Scientist: The target is the bacterial beta-alanine degradation protein BauB: MQRNKAKSEVQVDNQQVRITKYIFQPDDETGMHKHEYDYVITPIIGGNILLIDAKENKNDAILIASESYFRRAGVEHNVINKSSKVLIFVEIELKK

The starting nanobody, numbered sequentially along its chain, is: EVQLVESGGGLVQAGGSLRLSCVASGIDISYDQLAWYRQPPGNERDWVATIGTLSTAYADSVKGRFTVSRDNAKNTLYLQMNSLEPEDTATYYCWDMADDIWGQGTLVTVSS

Structure prediction before any mutation:
């Protein structure tokens, strides 16, 4: 069975940044996608995630609420909420 | 070039302690979210601990026995492992989330 997609809500989209809130129910996914911009993730409700890259390598990770992190453009992955609770983060893409 | 290099692994008796180090070169890992993972022989890689700038998180199997820390002046991540058990035997890897860089691993063997 296919997973459901996380809900996304664009909050800001201008020439400098795009800011999107993502809301994952348990087992929701982003789907495979490639990040065109450098970006910051700020978890609002954290938890365990599964990261699957384009070569199907899997990596479990932990998002910690209020602990922002930066990732470079070019990351290609599917992000899956593997916690039993809702997971929410804000993604801030840095356009140039 | 950019790399993470783990060290401090070795053979230790059950109940003993080891301190692992992960030194970064070619990148500054200050304020990055960093993690330790381990791969037991013949098994998949398991998450062990994560350190952010403000907090830490641990897998249930190591909570209370392992402590993750960092020294930004030395560009180094640490894992203090106490009360070691044979099931802690694994190759331990450090990971930098920002640049998606893994170390080569350091082997820890815990004998009974």
């Amino acid at each position: 069975m296919q997973r459901n997609k996380a809900k996304s809500e664009v909050q800001v989209d201008n020439q400098q940044v795009r800011i999107t809130k993502y809301i994952f129910q348990p087992d929701d996914e982003t789907g495979m996608h490639k990040h065109e911009y450098d970006y910051v993730i700020t978890p609002i409700i954290g938890g365990n995630i599964l990261l699957i890259d384009a070569k199907e390598n899997k990596n479990d990770a932990i998002l910690i609420a209020s602990e922002s992190y930066f990732r470079r453009a070019g990351v290609e992955h599917n992000v899956i909420n593997k916690s039993s609770k809702v997971l929410i983060f804000v993604e801030i893409e840095l356009k140039k | 070039e950019v790399q993470l290099v783990e060290s401090g692994g070795g053979l230790v008796q059950a109940g003993g302690s080891l301190r692992l180090s992960c030194v970064a070169s070619g990148i500054d890992i200050s304020y990055d979210q960093l993690a330790w993972y381990r791969q037991p022989p013949g098994n998949e890689r398991d998450w062990v601990a994560t350190i952010g700038t403000l907090s830490t998180a641990y897998a249930d199997s190591v909570k209370g026995r392992f402590t993750v820390s960092r020294d930004n002046a030395k560009n180094t991540l640490y894992l203090q492992m106490n009360s070691l058990e044979p099931e802690d035997t694994a190759t331990y890897y450090c990971w930098d989330m920002a640049d998606d860089i893994w170390g080569q691993g350091t082997l820890v063997t815990v004998s009974s």

Colleague: Every structure and outcome here is computed rather than measured, with each effect coming from a comparison of predicted interfaces.

Scientist: In the binder, Ala57 of CDR2 has no consistent contact, while Asp99 of CDR3 rests against target Arg72 and forms a salt bridge with it. Will the target be bound less tightly after A57G/D99E?

Colleague: No, about equally tightly in the prediction, so the starting design remains our template. Glu99 keeps both interactions with Arg72, Gly57 grazes target Ile62, and binder Arg45 gains a hydrogen bond to target Asn59. Either acid seems able to reach the arginine.

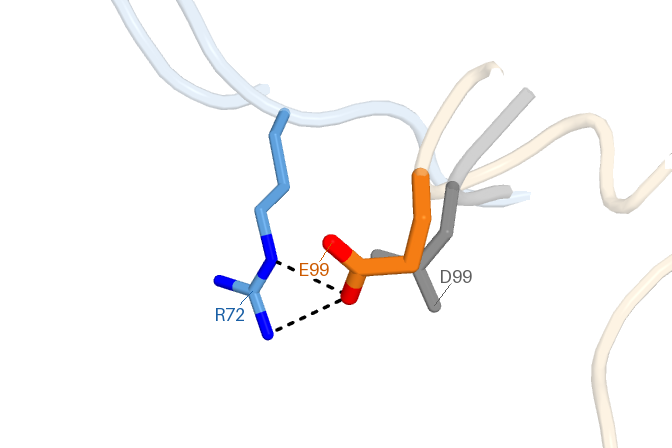
D99E beside target Arg72, with the old side chain gray, the new one orange and target residues blue. These views use one predicted model apiece and draw its polar contacts as dashes; the text follows the consensus of the predictions, so the two can differ.

Scientist: Binder Ser55 hydrogen-bonds to target Glu67 through backbone and side chain, and binder Asp100 forms a salt bridge with target Arg71. Does S55T/D100N make this a weaker binder?

Colleague: Yes, a weaker one is predicted. The variant has no reliable placement on the target, so its contacts are unknown. Disturbing the salt bridge may be costly, as may threonine's branching, but the mutations can't be separated.

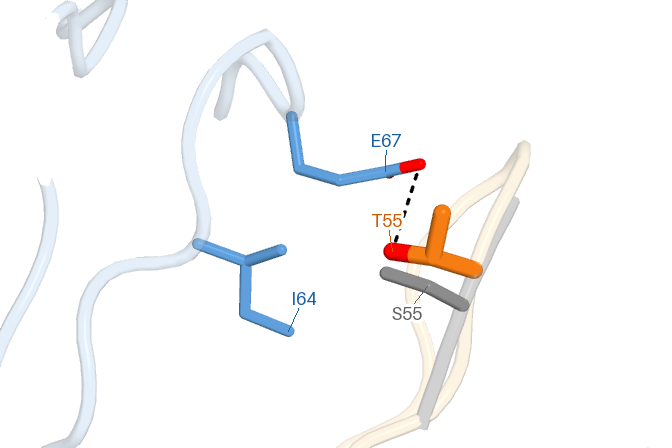
S55T with target Ile64 and Glu67.

Scientist: Binder Thr50 brushes target Ile62 and Ile64. Binder Met97 lies against target Tyr69 and Arg71, its backbone hydrogen-bonded to the latter. Does T50A/M97F help or hurt?

Colleague: It hurts predicted binding, and no dependable complex emerges. A rigid ring may not fit where flexible methionine does, or alanine may leave a gap beside the isoleucines.

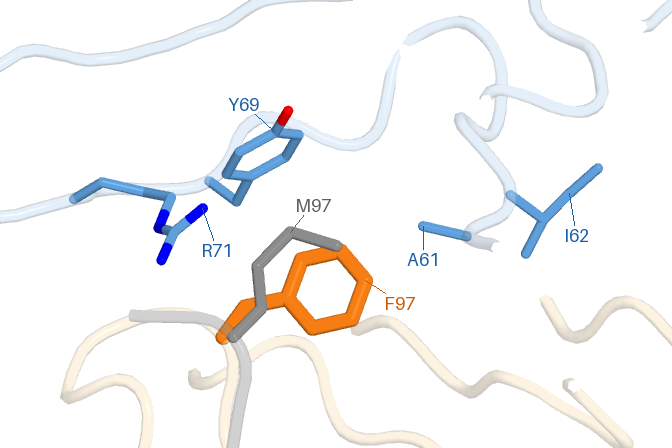
M97F with target Ala61, Ile62, Tyr69 and Arg71.

Scientist: Binder Thr53, like Ser55, hydrogen-bonds to target Glu67 through its backbone. Tighter or looser binding after T53I/S55G?

Colleague: Neither, really, as modelled, and the template stays. Both backbone bonds survive, while binder Arg45 bonds to target Asn59 and binder Ala57 meets target Ile62. The serine hydroxyl looks dispensable, unless those gains offset its loss.

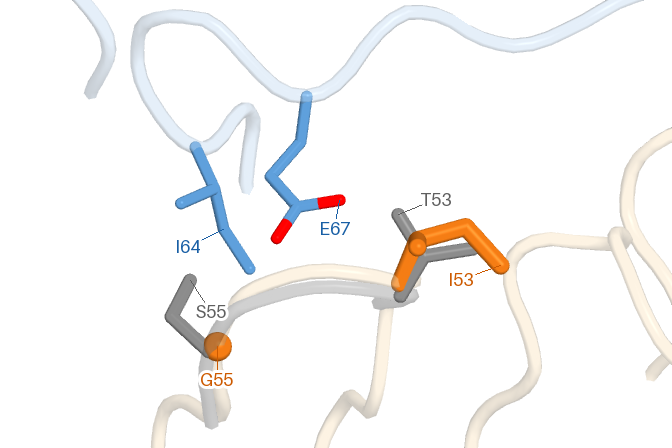
T53I/S55G with target Ile64 and Glu67.

Scientist: T53K/D100E again replaces the threonine whose backbone holds target Glu67, along with the aspartate paired with target Arg71. Does binding rise?

Colleague: No, it is predicted to fall, and the binder's position becomes uncertain. Glutamate keeps the charge, so side-chain length may matter at binder position 100, although the lysine could equally be responsible.

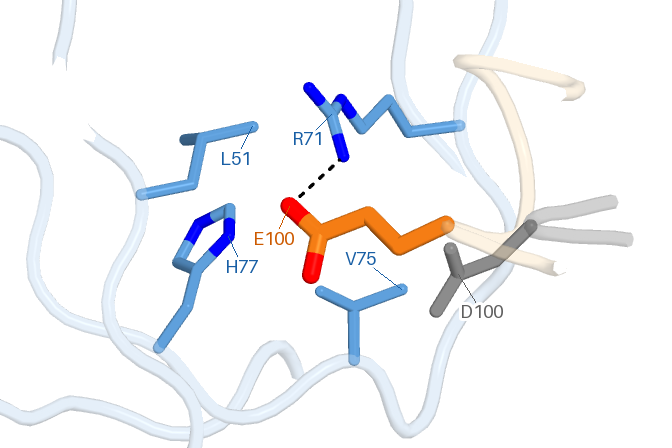
D100E with target Leu51, Arg71, Val75 and His77.

Scientist: Binder Ser55 bonds to target Glu67, and binder Ala98 sits against target Phe70. Where does S55R/A98V belong: stronger binder, weaker binder or no change?

Colleague: Weaker binder, by prediction, with no trustworthy arrangement to inspect. Arginine might look a natural partner for Glu67, but both mutations add bulk, and either could crowd the interface.

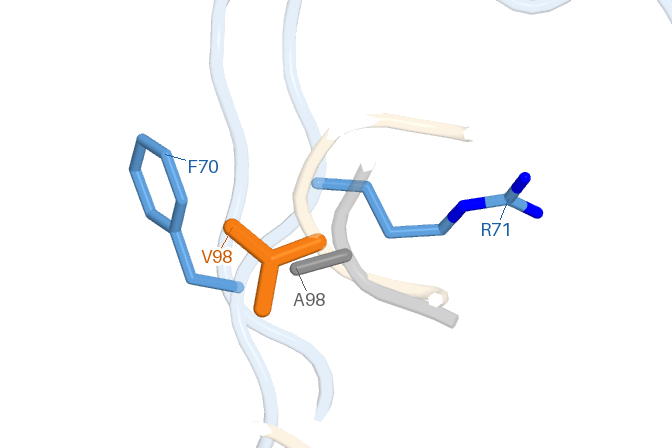
A98V with target Phe70 and Arg71.

Scientist: Binder Leu54 also offers its backbone to target Glu67, next to Ser55 in CDR2. Will the target be bound less tightly after L54Y/S55Q?

Colleague: No, more tightly in the prediction, and this variant becomes the template. Both backbone bonds persist. Gln55 now lies along target Ile64 and Glu67, hydrogen-bonding to Ser66 and the backbone of Ala65. Its reach and neutral amide plausibly suit this target loop, though Tyr54 may contribute too.

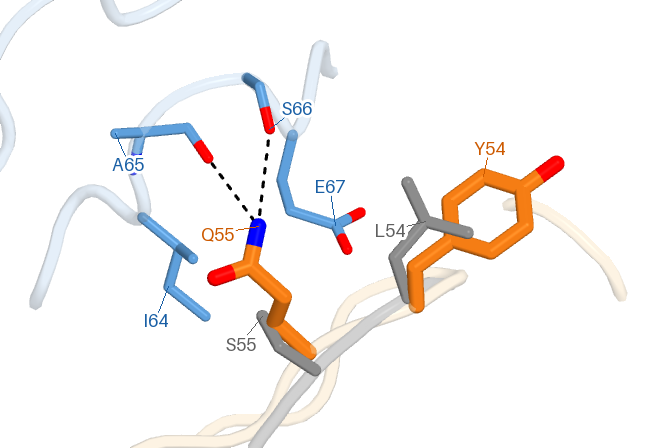
L54Y/S55Q with target Ile64, Ala65, Ser66 and Glu67.

Scientist: Binder Gly52, in CDR2, only skims target Glu67. Can you tell me whether G52N weakens the binder?

Colleague: It is predicted to be roughly equivalent, so the template stands. Asn52 finds no lasting partner, and the binder shifts. Its Asp32 pairs with target Arg72, and its Gln33 bonds to the backbone of target Ser68 and Phe70. Meanwhile binder Tyr37 loses its contact with target Asn59 and its bond to Asp60, and binder Thr53 its bond to Glu67. The gains and losses may cancel.

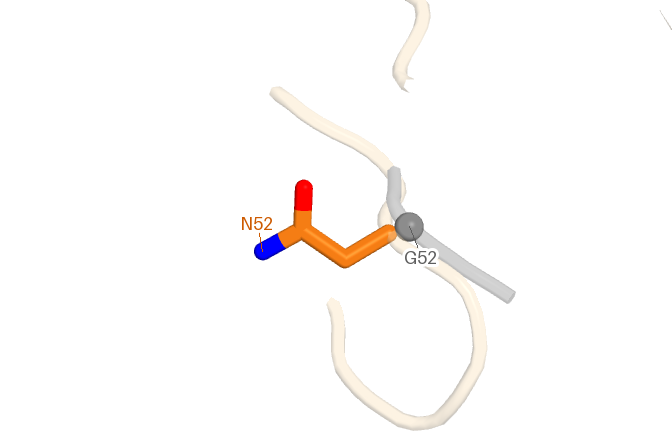
G52N, with the old binder laid onto the new pose and no target residue close enough to draw.

Scientist: Binder Tyr54 holds target Glu67 by a backbone bond, and Gln55 spans the target loop from Ile64 to Glu67. Does Y54V/Q55N help or hurt?

Colleague: Neither, in the computed comparison, and we keep the template. Both new residues lack stable contacts, and the binder shifts with the same gains and losses elsewhere as for G52N. Asparagine may be too short for the loop, with the new CDR1 contacts compensating.

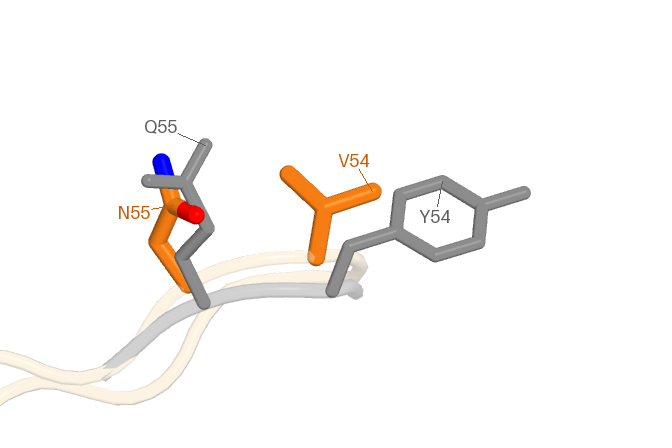
Y54V/Q55N, with the old binder overlaid on the new pose and no target residue near enough to show.

Scientist: In CDR1, Gln33 bonds to the backbone of target Ile62 and leans on Tyr69. In CDR3, Ala98 touches target Phe70. Tighter or looser after Q33M/A98S?

Colleague: Much tighter, the prediction says, making this the new template. Met33 nestles against target Glu67 and Tyr69, and Ser98 hydrogen-bonds to the Phe70 backbone. Binder Thr50 settles onto target Ile64, although binder Tyr37 and Met97 stop packing against Asn59 and Arg71, respectively. Methionine probably suits the aromatic surface, while serine adds a hydrogen bond with little bulk. Neither can take the credit alone.

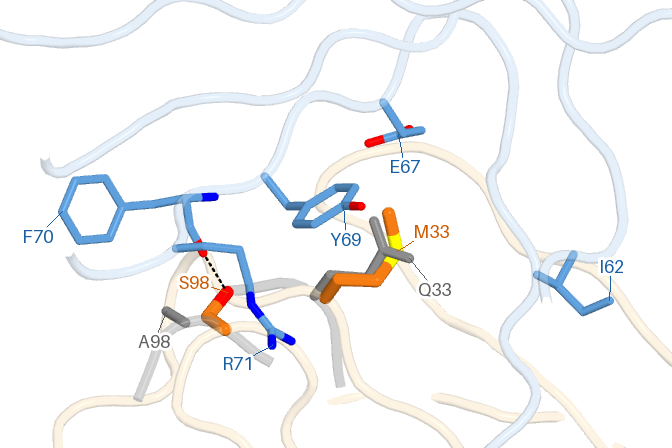
Q33M/A98S with target Ile62, Glu67, Tyr69, Phe70 and Arg71.

Scientist: Binder Gly52 now lightly touches target Ile64 and Glu67, and binder Asp99 keeps its salt bridge to Arg72. Does binding rise after G52L/D99Q?

Colleague: No, predicted binding falls sharply. Leu52 meets target Tyr69, and Gln99 hydrogen-bonds to Arg72, but the binder moves. Its framework residue Trp47 leaves target Ile62 for Lys58 and Asn59, its Tyr37 trades the Asp60 bond for contact with target Asn57, and its Met33 loses Glu67. Leucine's bulk may force the move, though the lost charge could also matter.

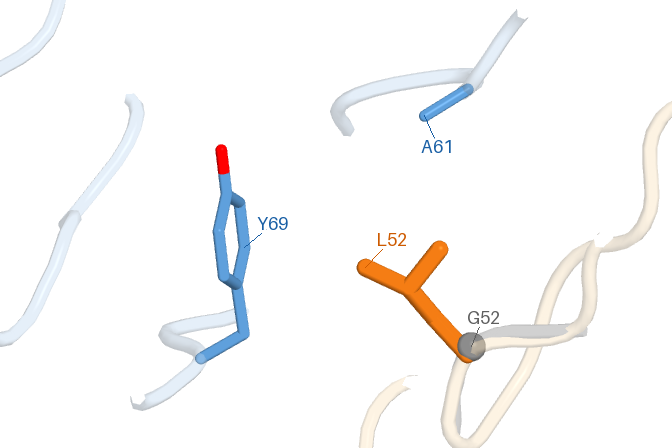
G52L with target Ala61 and Tyr69, the old binder laid onto the new pose.

Scientist: T56I/D99Q replaces the same partner of target Arg72, plus binder Thr56, which grazes target Ile64. Stronger, weaker or no change?

Colleague: No real change is predicted, and the template is unaltered. Ile56 and Gln99 make only glancing contact with Ile64 and Arg72, respectively. That salt bridge appears expendable, which points toward Leu52 as the trouble in the previous variant.

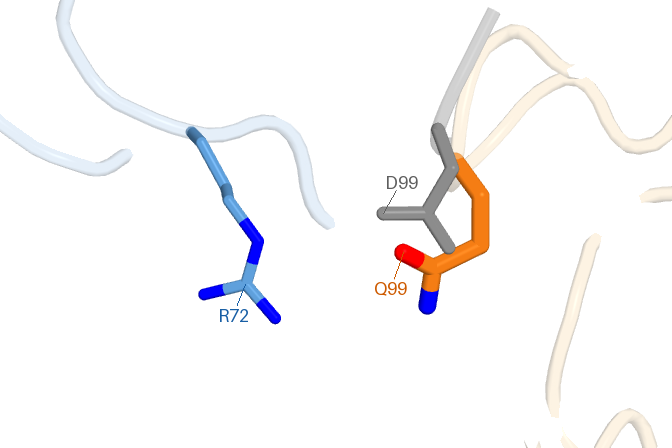
D99Q with target Arg72.

Scientist: Binder Met97 rests on target Ala61 and Tyr69, with its backbone bonded to Arg71, and binder Ser98 bonds to the Phe70 backbone. Will the target be held less tightly after M97Q/S98Y?

Colleague: Yes, far less tightly, as modelled. Gln97 keeps Tyr69 and the backbone bond but loses Ala61. Tyr98 lies against target Phe70 and Arg72, bonding to Arg72 instead of the Phe70 backbone, and binder Met33 loses Glu67. The cost may come from putting a polar amide on a nonpolar patch, from giving up serine's bond, or both.

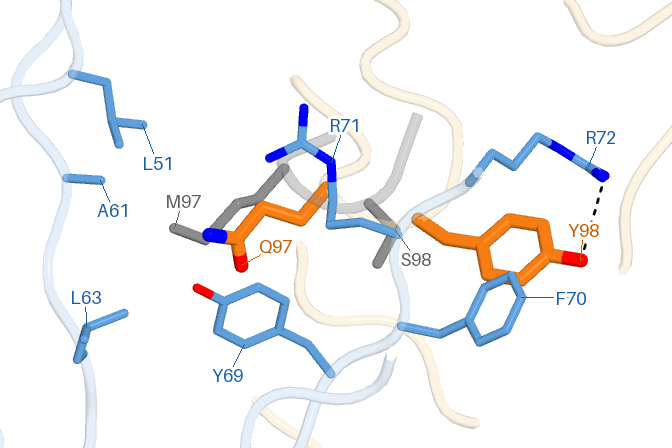
M97Q/S98Y with target Ala61, Tyr69, Phe70, Arg71 and Arg72 among the residues drawn.

Scientist: Binder Gly52 sits at the edge of target Ile64 and Glu67, and binder Ala57 presses on Ile64. Does G52K/A57K make a weaker binder?

Colleague: Yes, a far weaker one is expected, and no credible docking emerges. There may be too little room for lysine at position 52, but either mutation could be responsible.

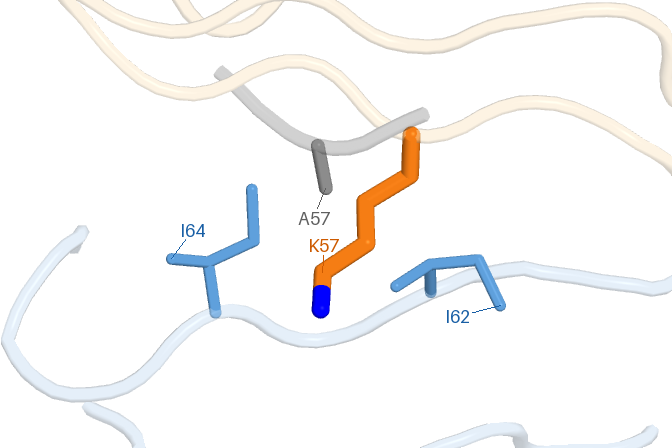
A57K with target Ile62 and Ile64.

Scientist: Binder Thr53 has its backbone bond to target Glu67, and binder Thr56 its faint contact with Ile64. Does T53L/T56N help or hurt?

Colleague: It hurts badly in the prediction. Both contacts persist, while binder Thr50 comes off target Ile64 and binder Ser98 gains packing against Phe70. Those small differences don't explain so large a drop.

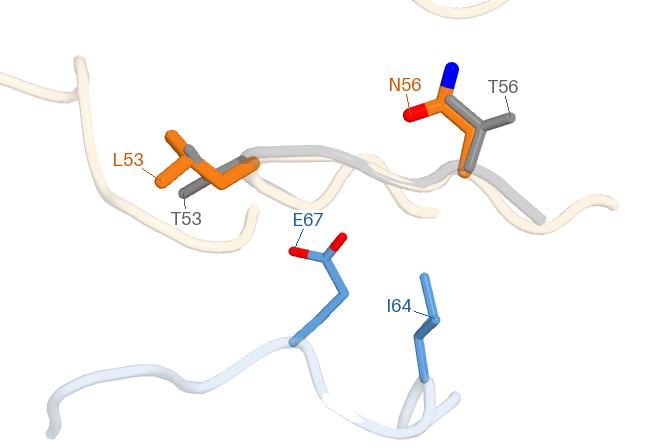
T53L/T56N with target Ile64 and Glu67.

Scientist: In the template, Thr50 sits against target Ile64. Tighter or looser after T50R?

Colleague: Far looser, by prediction, and the binder can't be placed with any certainty. This mutation stands alone, so the effect is its own. A long, charged side chain probably fits poorly where compact threonine meets a hydrophobic surface.

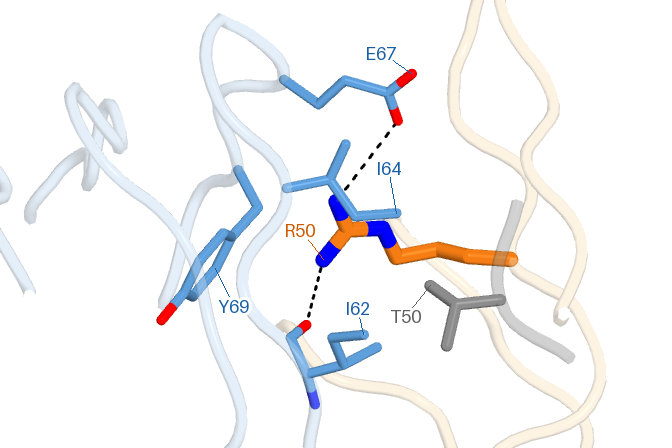
T50R with target Ile62, Ile64, Glu67 and Tyr69.

Scientist: Binder Ala57 also rests on target Ile64. Does binding rise after A57R?

Colleague: Yes, predicted binding rises, and the mutation is kept. Arg57 covers target Ile62 as well as Ile64. It forms no salt bridge, so the benefit probably comes from its long hydrocarbon stem. That also casts suspicion on Lys52 in G52K/A57K, although lysine at 57 need not behave like arginine.

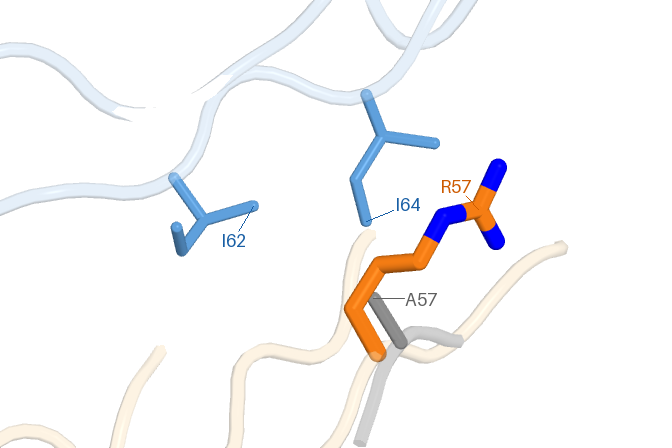
A57R with target Ile62 and Ile64.

Scientist: Which design comes out best overall?

Colleague: The one carrying Q33M/L54Y/S55Q/A57R/A98S, which has a confidently modelled interface and far better predicted binding than the start: EVQLVESGGGLVQAGGSLRLSCVASGIDISYDMLAWYRQPPGNERDWVATIGTYQTRYADSVKGRFTVSRDNAKNTLYLQMNSLEPEDTATYYCWDMSDDIWGQGTLVTVSS

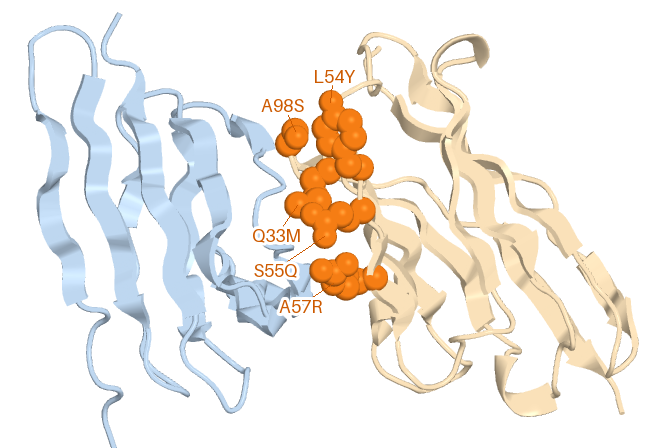
The whole final complex, with the target pale blue, the binder pale orange and side chains that differ from the start as orange spheres.

Scientist: What does this target want from a binder?

Colleague: The predictions favor covering the target's strands and loops from Asn59 to Arg72. On the binder, framework Tyr37, Trp47 and Trp102, with Trp95 of CDR3, lay aromatic side chains over target Asn59 to Ile62. The backbone of binder positions 53 to 55 holds Glu67, and a long neutral amide at 55 reaches Ala65 and Ser66. Flexible, nonpolar methionines at 33 and 97 meet target Tyr69, while compact Thr50 and long Arg57 cover the isoleucine patch. A small hydroxyl at 98 suits the Phe70 backbone. Aspartate at 100, facing target Arg71, seems worth keeping, whereas 99 tolerates glutamate or glutamine.

The predictions disfavor arginine at binder position 50. Less certainly, because the mutations come in pairs, they also argue against leucine or lysine at 52, bulky residues at 98, and replacing Met97 or Asp100.